Scientist: The target is a bacterial Bro-N domain-containing protein.

Target sequence: MRRTLHNSEWWFAIVDIVAVLTDSIDPAGYVKDIRRRDAELSKGWGQIATPLWIETPGGKQKANCANTEGIFRIIQSIPSPKAEPFKRWLARVGYEWLQEIEDPELATKRTRALYKAKGYSNNWIEKRMRQEILITLRTKESRPCNLSSRP

Starting minibinder: MSRYERLVREAFEESGFDEETYREYFDDILRDLEEADEDGEYDDELLRDIIFYFMFNYIVLEQAARR

A model of the two together, with the target as the first chain:
């Protein structure tokens, strides 16, 4: 599998993500082209891409990898039709997140829907939602909230 | 065609993932979407968010991992 666990999350080879989202026969060249065209992507590349060893059928190979956050940033620089709906989705999710700060019922509704989509039971979801609320209240009582620095 | 099938099909057409080529994923996403909203509580906007969550994880990440 052309992915690796790093810092407790999955990291994927950037060229493989680009290949899926562009149908390019030369994903490595495509990456070079988007970096050339997007100066901010190129300037921030070292914070997105991490060279990691990935296990392949032919043995370990080193590749530039990204986690989900890095993949979302790369998507914003891909001008293909396959990438465009994901760009719009990410923008809408960001907008909805800002509305959910003003209305916690919307945030709870989204979280329930996503947990149901992952296959968790209603009992598990309601127990989990109670526990998250209690942990959050304890944290806010002990220190200031720093939502602007969270992913 | 059901409401859920229409929404999944629209998302595939928007994204350029051919439904026949990605038939297994389409059917899995549709089944999981119907299960997620078995009570009929979610509007189309939230259902589309869930569909793109499924498409990103089931297709984009899984296809990339298998290359």
């Amino acid at each position: 599998m052309r992915r690796t666990l790093h810092n407790s999350e999955w990291w994927f080879a950037i060229v493989d993500i680009v290949a899926v989202l562009t149908d390019s026969i030369d994903p490595a060249g495509y990456v070079k082209d988007i970096r050339r065209r997007d100066a901010e992507l190129s300037k921030g590349w070292g914070q997105i891409a991490t060279p990691l060893w990935i296990e392949t059928p032919g043995g370990k190979q080193k590749a530039n990898c990204a986690n989900t956050e890095g993949i979302f940033r790369i998507i914003q620089s891909i001008p293909s039709p396959k990438a465009e709906p994901f760009k719009r989705w990410l923008a809408r999710v960001g907008y909805e997140w800002l509305q959910e700060i003003e209305d916690p019922e919307l945030a709870t509704k989204r979280t329930r829907a996503l947990y149901k989509a992952k296959g968790y039971s209603n009992n598990w979801i309601e127990k989990r939602m109670r526990q998250e609320i209690l942990i959050t209240l304890r944290t806010k009582e002990s220190r200031p909230c720093n939502l602007s620095s969270r992913p | 065609m059901s409401r859920y099938e229409r929404l999944v099909r629209e998302a595939f057409e928007e994204s350029g993932f051919d439904e026949e080529t990605y038939r297994e994923y389409f059917d899995d996403i549709l089944r999981d979407l119907e299960e997620a909203d078995e009570d009929g509580e979610y509007d189309d906007e939230l259902l589309r968010d869930i569909i793109f969550y499924f498409m990103f994880n089931y297709i984009v990440l899984e296809q990339a991992a298998r290359r």

Colleague: All structures and binding outcomes here are computed, not measured.

Scientist: Does changing the binder's serine 15 to threonine and glutamine 63 to glycine reduce predicted affinity?

Colleague: No, it raises it, and the pair becomes the baseline. In helix 1, Ser15 only grazes the target, while Thr15, with its extra methyl, rests against the target's Pro85 and Phe86. In helix 3, Gly63 gives up most of glutamine's contact with the target's Val20. Neither replacement can be credited alone.

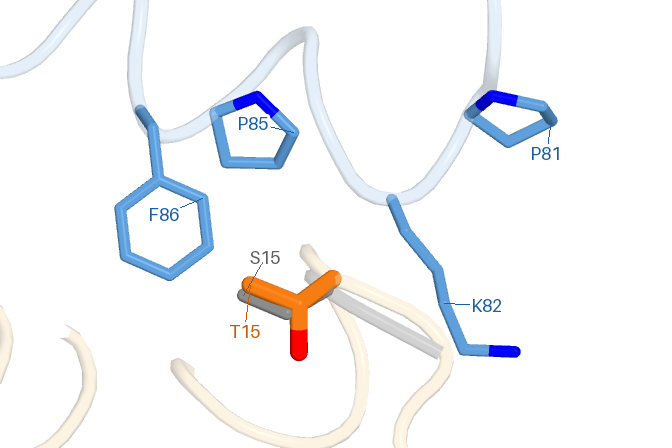
Serine 15 to threonine near the target's Pro85 and Phe86, with the old side chain gray, the new orange and target residues blue. These views use one predicted model apiece and draw its polar contacts as dashes; a bond that most other predictions lack is treated as absent in the text.

Scientist: With phenylalanine 26 to alanine, leucine 46 to glutamate, aspartate 49 to asparagine and asparagine 57 to glutamate, would the modelled binder hold more firmly?

Colleague: Yes, more firmly, so all four join the baseline. In helix 3, Glu46 trades leucine's packing for a salt bridge with the target's Lys109. Asp49 pairs with the target's Arg92 but sits near its negative Glu96. Neutral Asn49 gives up that pairing, hydrogen-bonds to Glu96 and engages the target's Trp89. Better charge matching may explain the gain. Ala26 and Glu57 make little or no contact, and the binder's Glu62 gains a salt bridge to the target's Arg3.

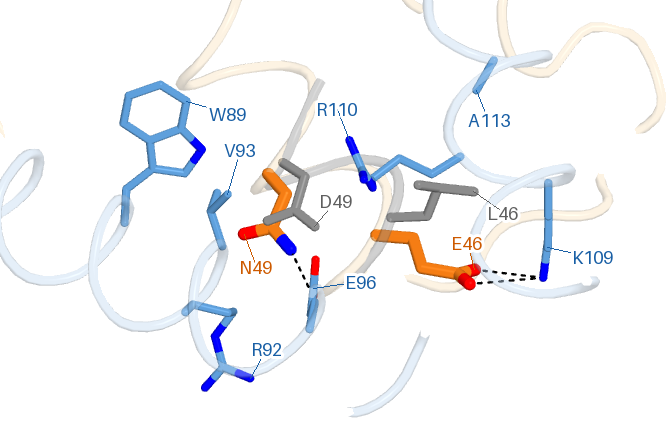
Aspartate 49 to asparagine and leucine 46 to glutamate, with the target's Trp89, Arg92, Glu96 and Lys109.

Scientist: Pick the word for predicted binding with glutamate 24 to lysine and tyrosine 53 to isoleucine: stronger or weaker?

Colleague: Much weaker, with no reliable pose. The baseline's Tyr53 lies against the target's Leu114 and hydrogen-bonds to its Lys118. Isoleucine lacks both ring and hydroxyl, making it the likelier culprit, since Glu24 has no lasting contact.

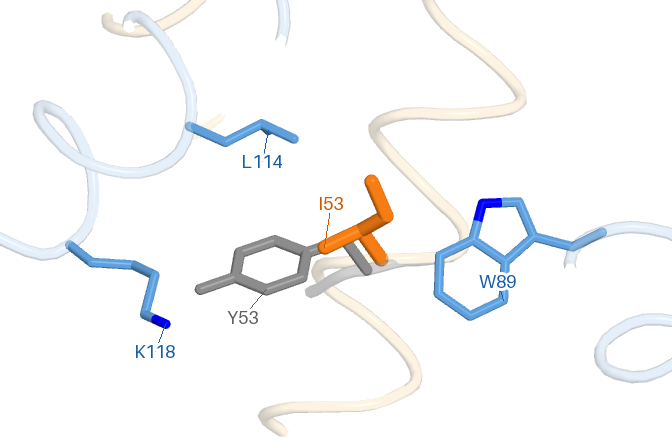
Tyrosine 53 to isoleucine, with the target's Trp89, Leu114 and Lys118.

Scientist: True or false: aspartate 39 to glutamine with phenylalanine 54 to tryptophan weakens predicted binding.

Colleague: True, so the baseline stands. Neutral Gln39, in a loop, loses the salt bridge to the target's Lys116. Trp54 keeps contact with the target's Ala117 and adds a hydrogen bond to its backbone, but the binder's Phe52 loses the target's Phe86. Either loss could matter.

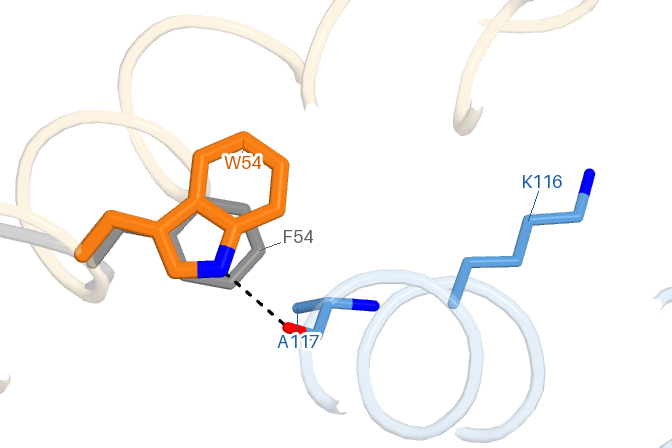
Phenylalanine 54 to tryptophan, with the target's Lys116 and Ala117.

Scientist: Does glutamate 62 to leucine reduce predicted affinity?

Colleague: Yes, sharply. Glu62, in helix 3, forms a salt bridge with the target's Arg3, which uncharged leucine merely brushes. This spot appears to favor an acid.

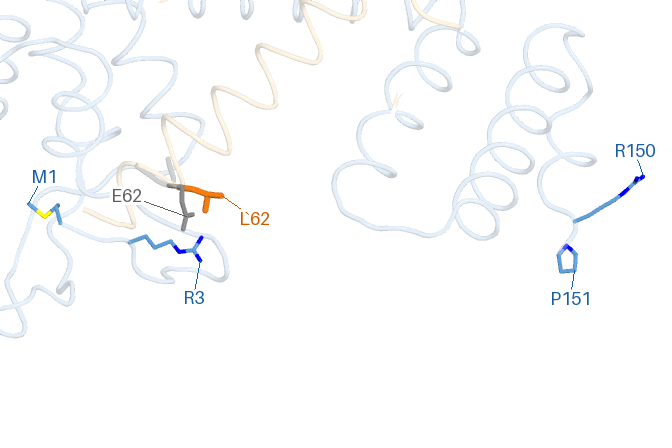
Glutamate 62 to leucine, with the target's Met1 and Arg3.

Scientist: Would arginine 31 to glutamate give a firmer predicted hold?

Colleague: No, about as firm as before, and it is not kept. Neither side chain at this helix 2 position steadily touches the target, which probably makes the charge reversal tolerable.

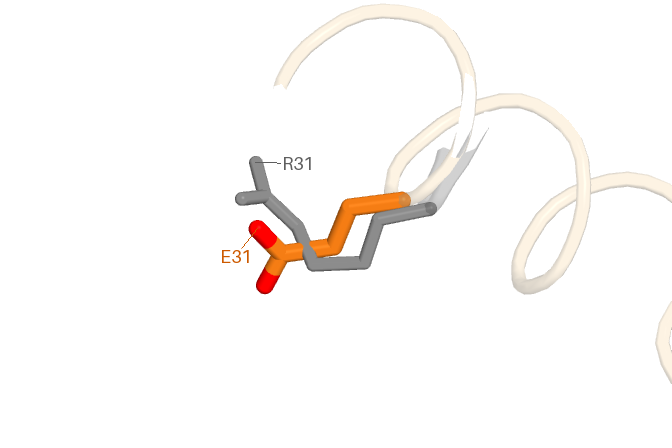
Arginine 31 to glutamate, with no target residue close enough to draw.

Scientist: Stronger or weaker in the predictions: glutamate 35 to aspartate, alanine 36 to glutamate, phenylalanine 54 to aspartate and arginine 67 to isoleucine?

Colleague: Far weaker, without a dependable pose. The binder's Ala36 and Phe54 both lean on the target's Ala117, a nonpolar contact that acids probably suit poorly. Isoleucine also cannot reproduce the salt bridge from the binder's terminal Arg67 to the target's Asp16.

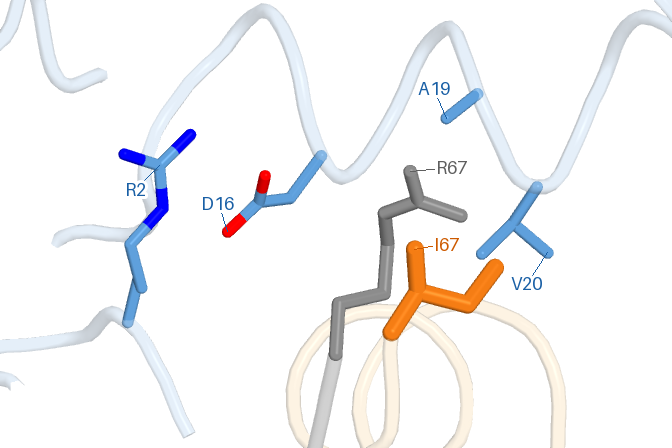
Arginine 67 to isoleucine, with the target's Asp16, Ala19 and Val20.

Scientist: True or false: isoleucine 59 to tyrosine makes a weaker predicted binder.

Colleague: True, much weaker. Tyr59, in helix 3, presses on the target's Val20, which isoleucine only skims. Meanwhile the binder's Phe17, Phe56 and Val60 lose the target's Val20, Ile75 and Ile17, respectively. The bulky ring seems to disturb its neighbors' packing.

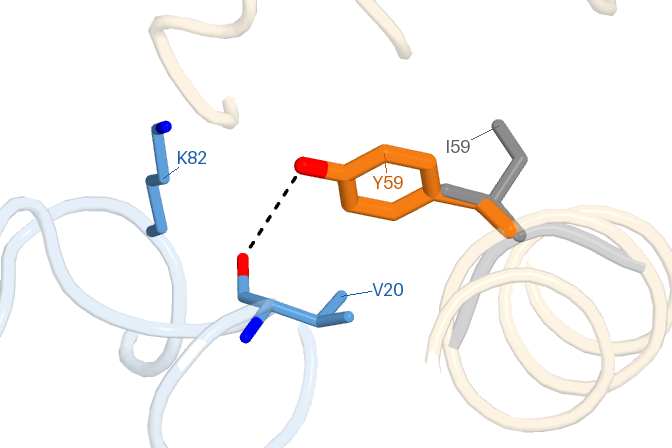
Isoleucine 59 to tyrosine, with the target's Val20 and Lys82.

Scientist: Do phenylalanine 17 to tyrosine, phenylalanine 54 to leucine, valine 60 to leucine and glutamate 62 to leucine reduce predicted affinity?

Colleague: Yes, greatly. Tyr17 gains a hydrogen bond to the backbone of the target's Lys82, and Leu60 reaches its Val20. But Leu54 nearly loses the target's Ala117, and the bridge to its Arg3 is gone. Leu62 is damaging alone, so the other replacements are hard to judge.

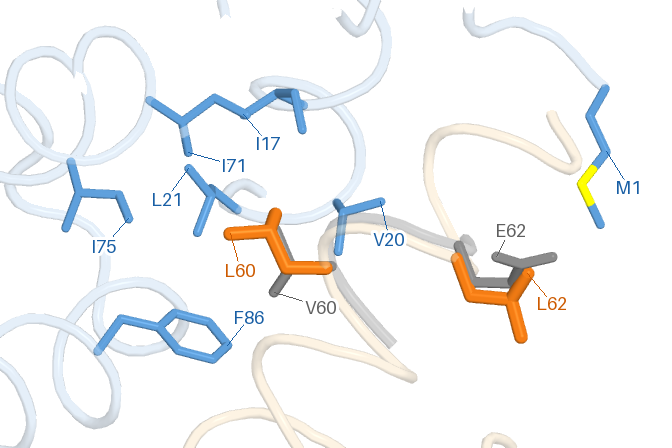
Valine 60 to leucine and glutamate 62 to leucine, with the target's Met1, Ile17, Val20, Leu21 and Phe86.

Scientist: Would the modelled grip tighten with tyrosine 53 to glutamate, phenylalanine 54 to leucine, valine 60 to leucine and glutamate 62 to arginine?

Colleague: No, it loosens greatly, and no trustworthy pose emerges. Two aromatic rings that meet the target's Leu114 and Ala117 disappear, and Arg62 would put a positive charge near the target's Arg3. Both are plausible causes.

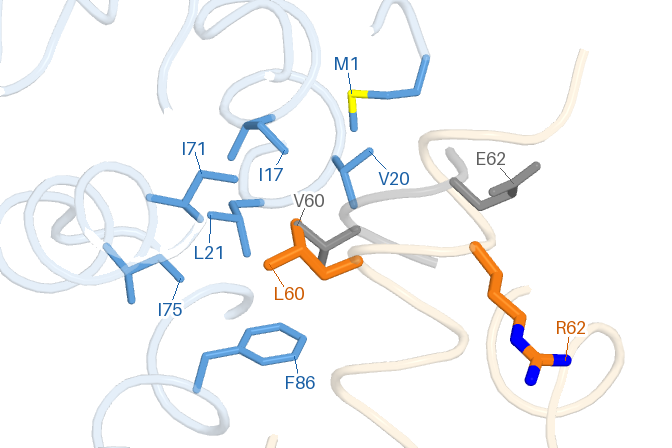
Valine 60 to leucine and glutamate 62 to arginine, with the target's Ile17, Val20, Leu21 and Phe86.

Scientist: Which word fits the prediction for aspartate 28 to serine, glutamate 46 to arginine, phenylalanine 52 to tryptophan and glutamate 62 to leucine: stronger or weaker?

Colleague: Weaker, by a lot. The salt bridges to the target's Lys109 and Arg3 both vanish. The larger Trp52 keeps the target's Pro85 and Trp89 but loses its Phe86, while position 28 stays out of contact. Leu62 again clouds the blame.

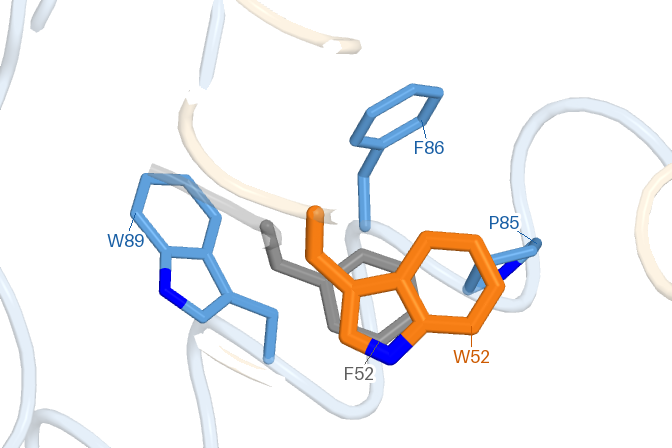
Phenylalanine 52 to tryptophan, with the target's Pro85, Phe86 and Trp89.

Scientist: True or false: glutamate 38 to proline weakens predicted binding.

Colleague: False; it barely shifts, and the baseline stays. This loop position goes from brushing the target's Asn122 to brushing its Lys116. The salt bridges of the binder's Glu62 and Arg67 also drop out, so a lost bridge may not fully explain the cost of Leu62.

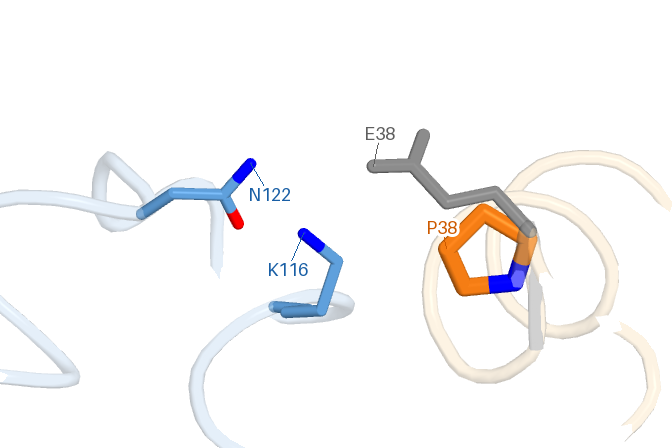
Glutamate 38 to proline, with the target's Lys116 and Asn122.

Scientist: Does aspartate 27 to glutamate reduce predicted affinity?

Colleague: No, it leaves it about as is, and is not adopted. The charge is conserved, and neither residue at this helix 2 site engages the target.

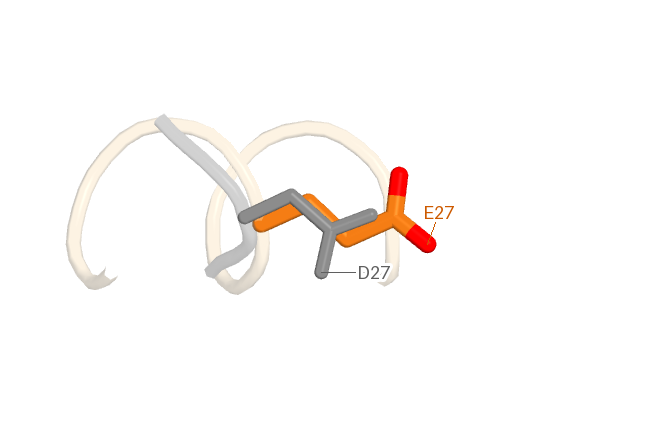
Aspartate 27 to glutamate, with no target residue within drawing range.

Scientist: With phenylalanine 17 to methionine, glutamate 46 to tyrosine, tyrosine 53 to leucine and leucine 61 to tyrosine, would the predicted hold be firmer?

Colleague: No, far less firm, with no convincing pose. The binder gives up the rings at 17 and 53 and the acid that pairs with the target's Lys109. Tyr61 may also crowd the target's Phe12, where leucine rests. Their effects cannot be separated.

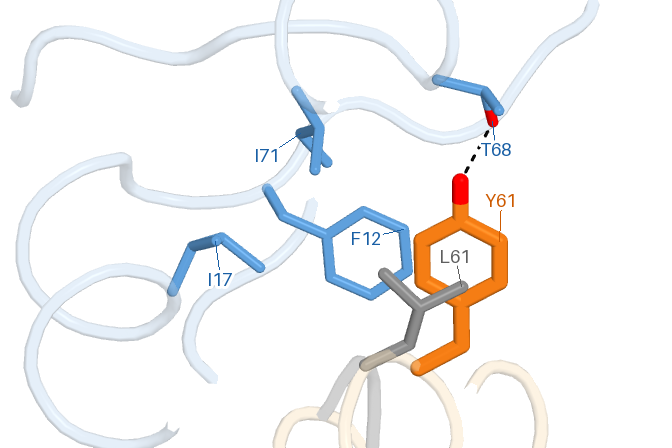
Leucine 61 to tyrosine, with the target's Phe12, Ile17, Thr68 and Ile71.

Scientist: Is predicted binding stronger or weaker with valine 60 to isoleucine?

Colleague: Neither; about equal, so valine stays. Both branched side chains, in helix 3, nestle against the target's Ile17, Leu21 and Phe86. The extra carbon apparently fits without adding much.

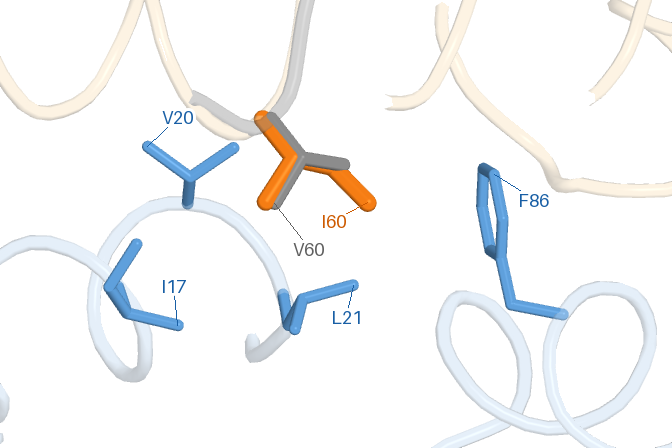
Valine 60 to isoleucine, with the target's Ile17, Leu21 and Phe86.

Scientist: True or false: glutamate 41 to arginine, glutamate 46 to glycine, phenylalanine 54 to methionine and alanine 65 to arginine weaken predicted binding.

Colleague: True, severely, and the pose is uncertain. Two acids near the target's Lys109 are removed, and glycine tends to destabilize helices. Little Ala65 tucks against the target's Met1, Arg3 and Phe12, where arginine could bring crowding and repulsion.

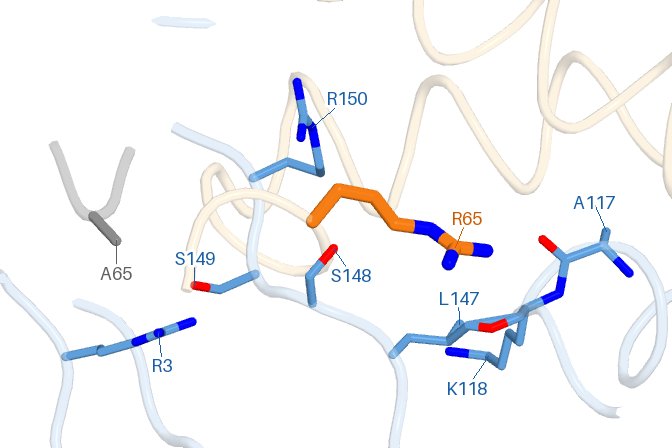
Alanine 65 to arginine, laid onto the baseline's pose, with the target's Arg3, Ala117 and Lys118.

Scientist: Does isoleucine 59 to valine reduce predicted affinity?

Colleague: No, it raises it, making a new baseline. Both residues only skim the target's Val20, so contacts do not explain the gain. Given tyrosine's result, a smaller side chain may leave its neighbors room to settle.

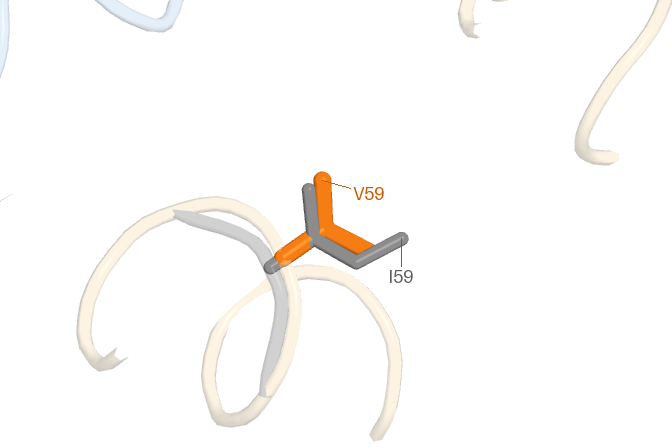
Isoleucine 59 to valine, with no target residue near enough to show.

Scientist: Which design comes out best?

Colleague: This one, predicted to bind far better than the start, with a confidently modelled interface. It carries Thr15, Ala26, Glu46, Asn49, Glu57, Val59 and Gly63: MSRYERLVREAFEETGFDEETYREYADDILRDLEEADEDGEYDDEELRNIIFYFMFEYVVLEGAARR

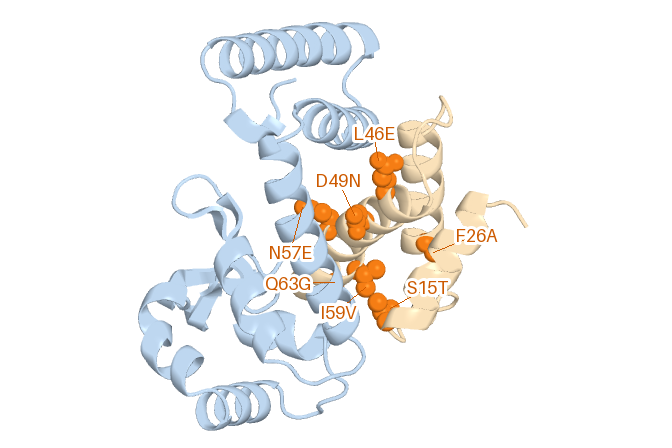
The final complex, target pale blue and binder pale orange, with side chains that differ from the start as orange spheres.

Scientist: What does this target want from a binder?

Colleague: The predictions favor a hydrophobic face, mostly on helix 3. The binder's Thr15, Phe17, Phe52, Met55, Phe56 and Val60 surround the target's Phe86, with Phe52 and Phe56 also meeting its Trp89. The best design keeps aromatic rings at 53 and 54, against the target's Leu114 and Ala117, and Leu61 and small Ala65 against its Phe12.

Around that face, they favor matched polar groups: binder acids at 39, 46 and 62 for the target's Lys116, Lys109 and Arg3, neutral Asn49 for its Glu96, and Arg67 for its Asp16. Most of these preferences are inferred from contacts and grouped replacements. The clearest single lessons are to keep 59 small, avoiding tyrosine there, and to avoid leucine at 62. Stripping several aromatic or charged contacts at once also fares badly in the predictions.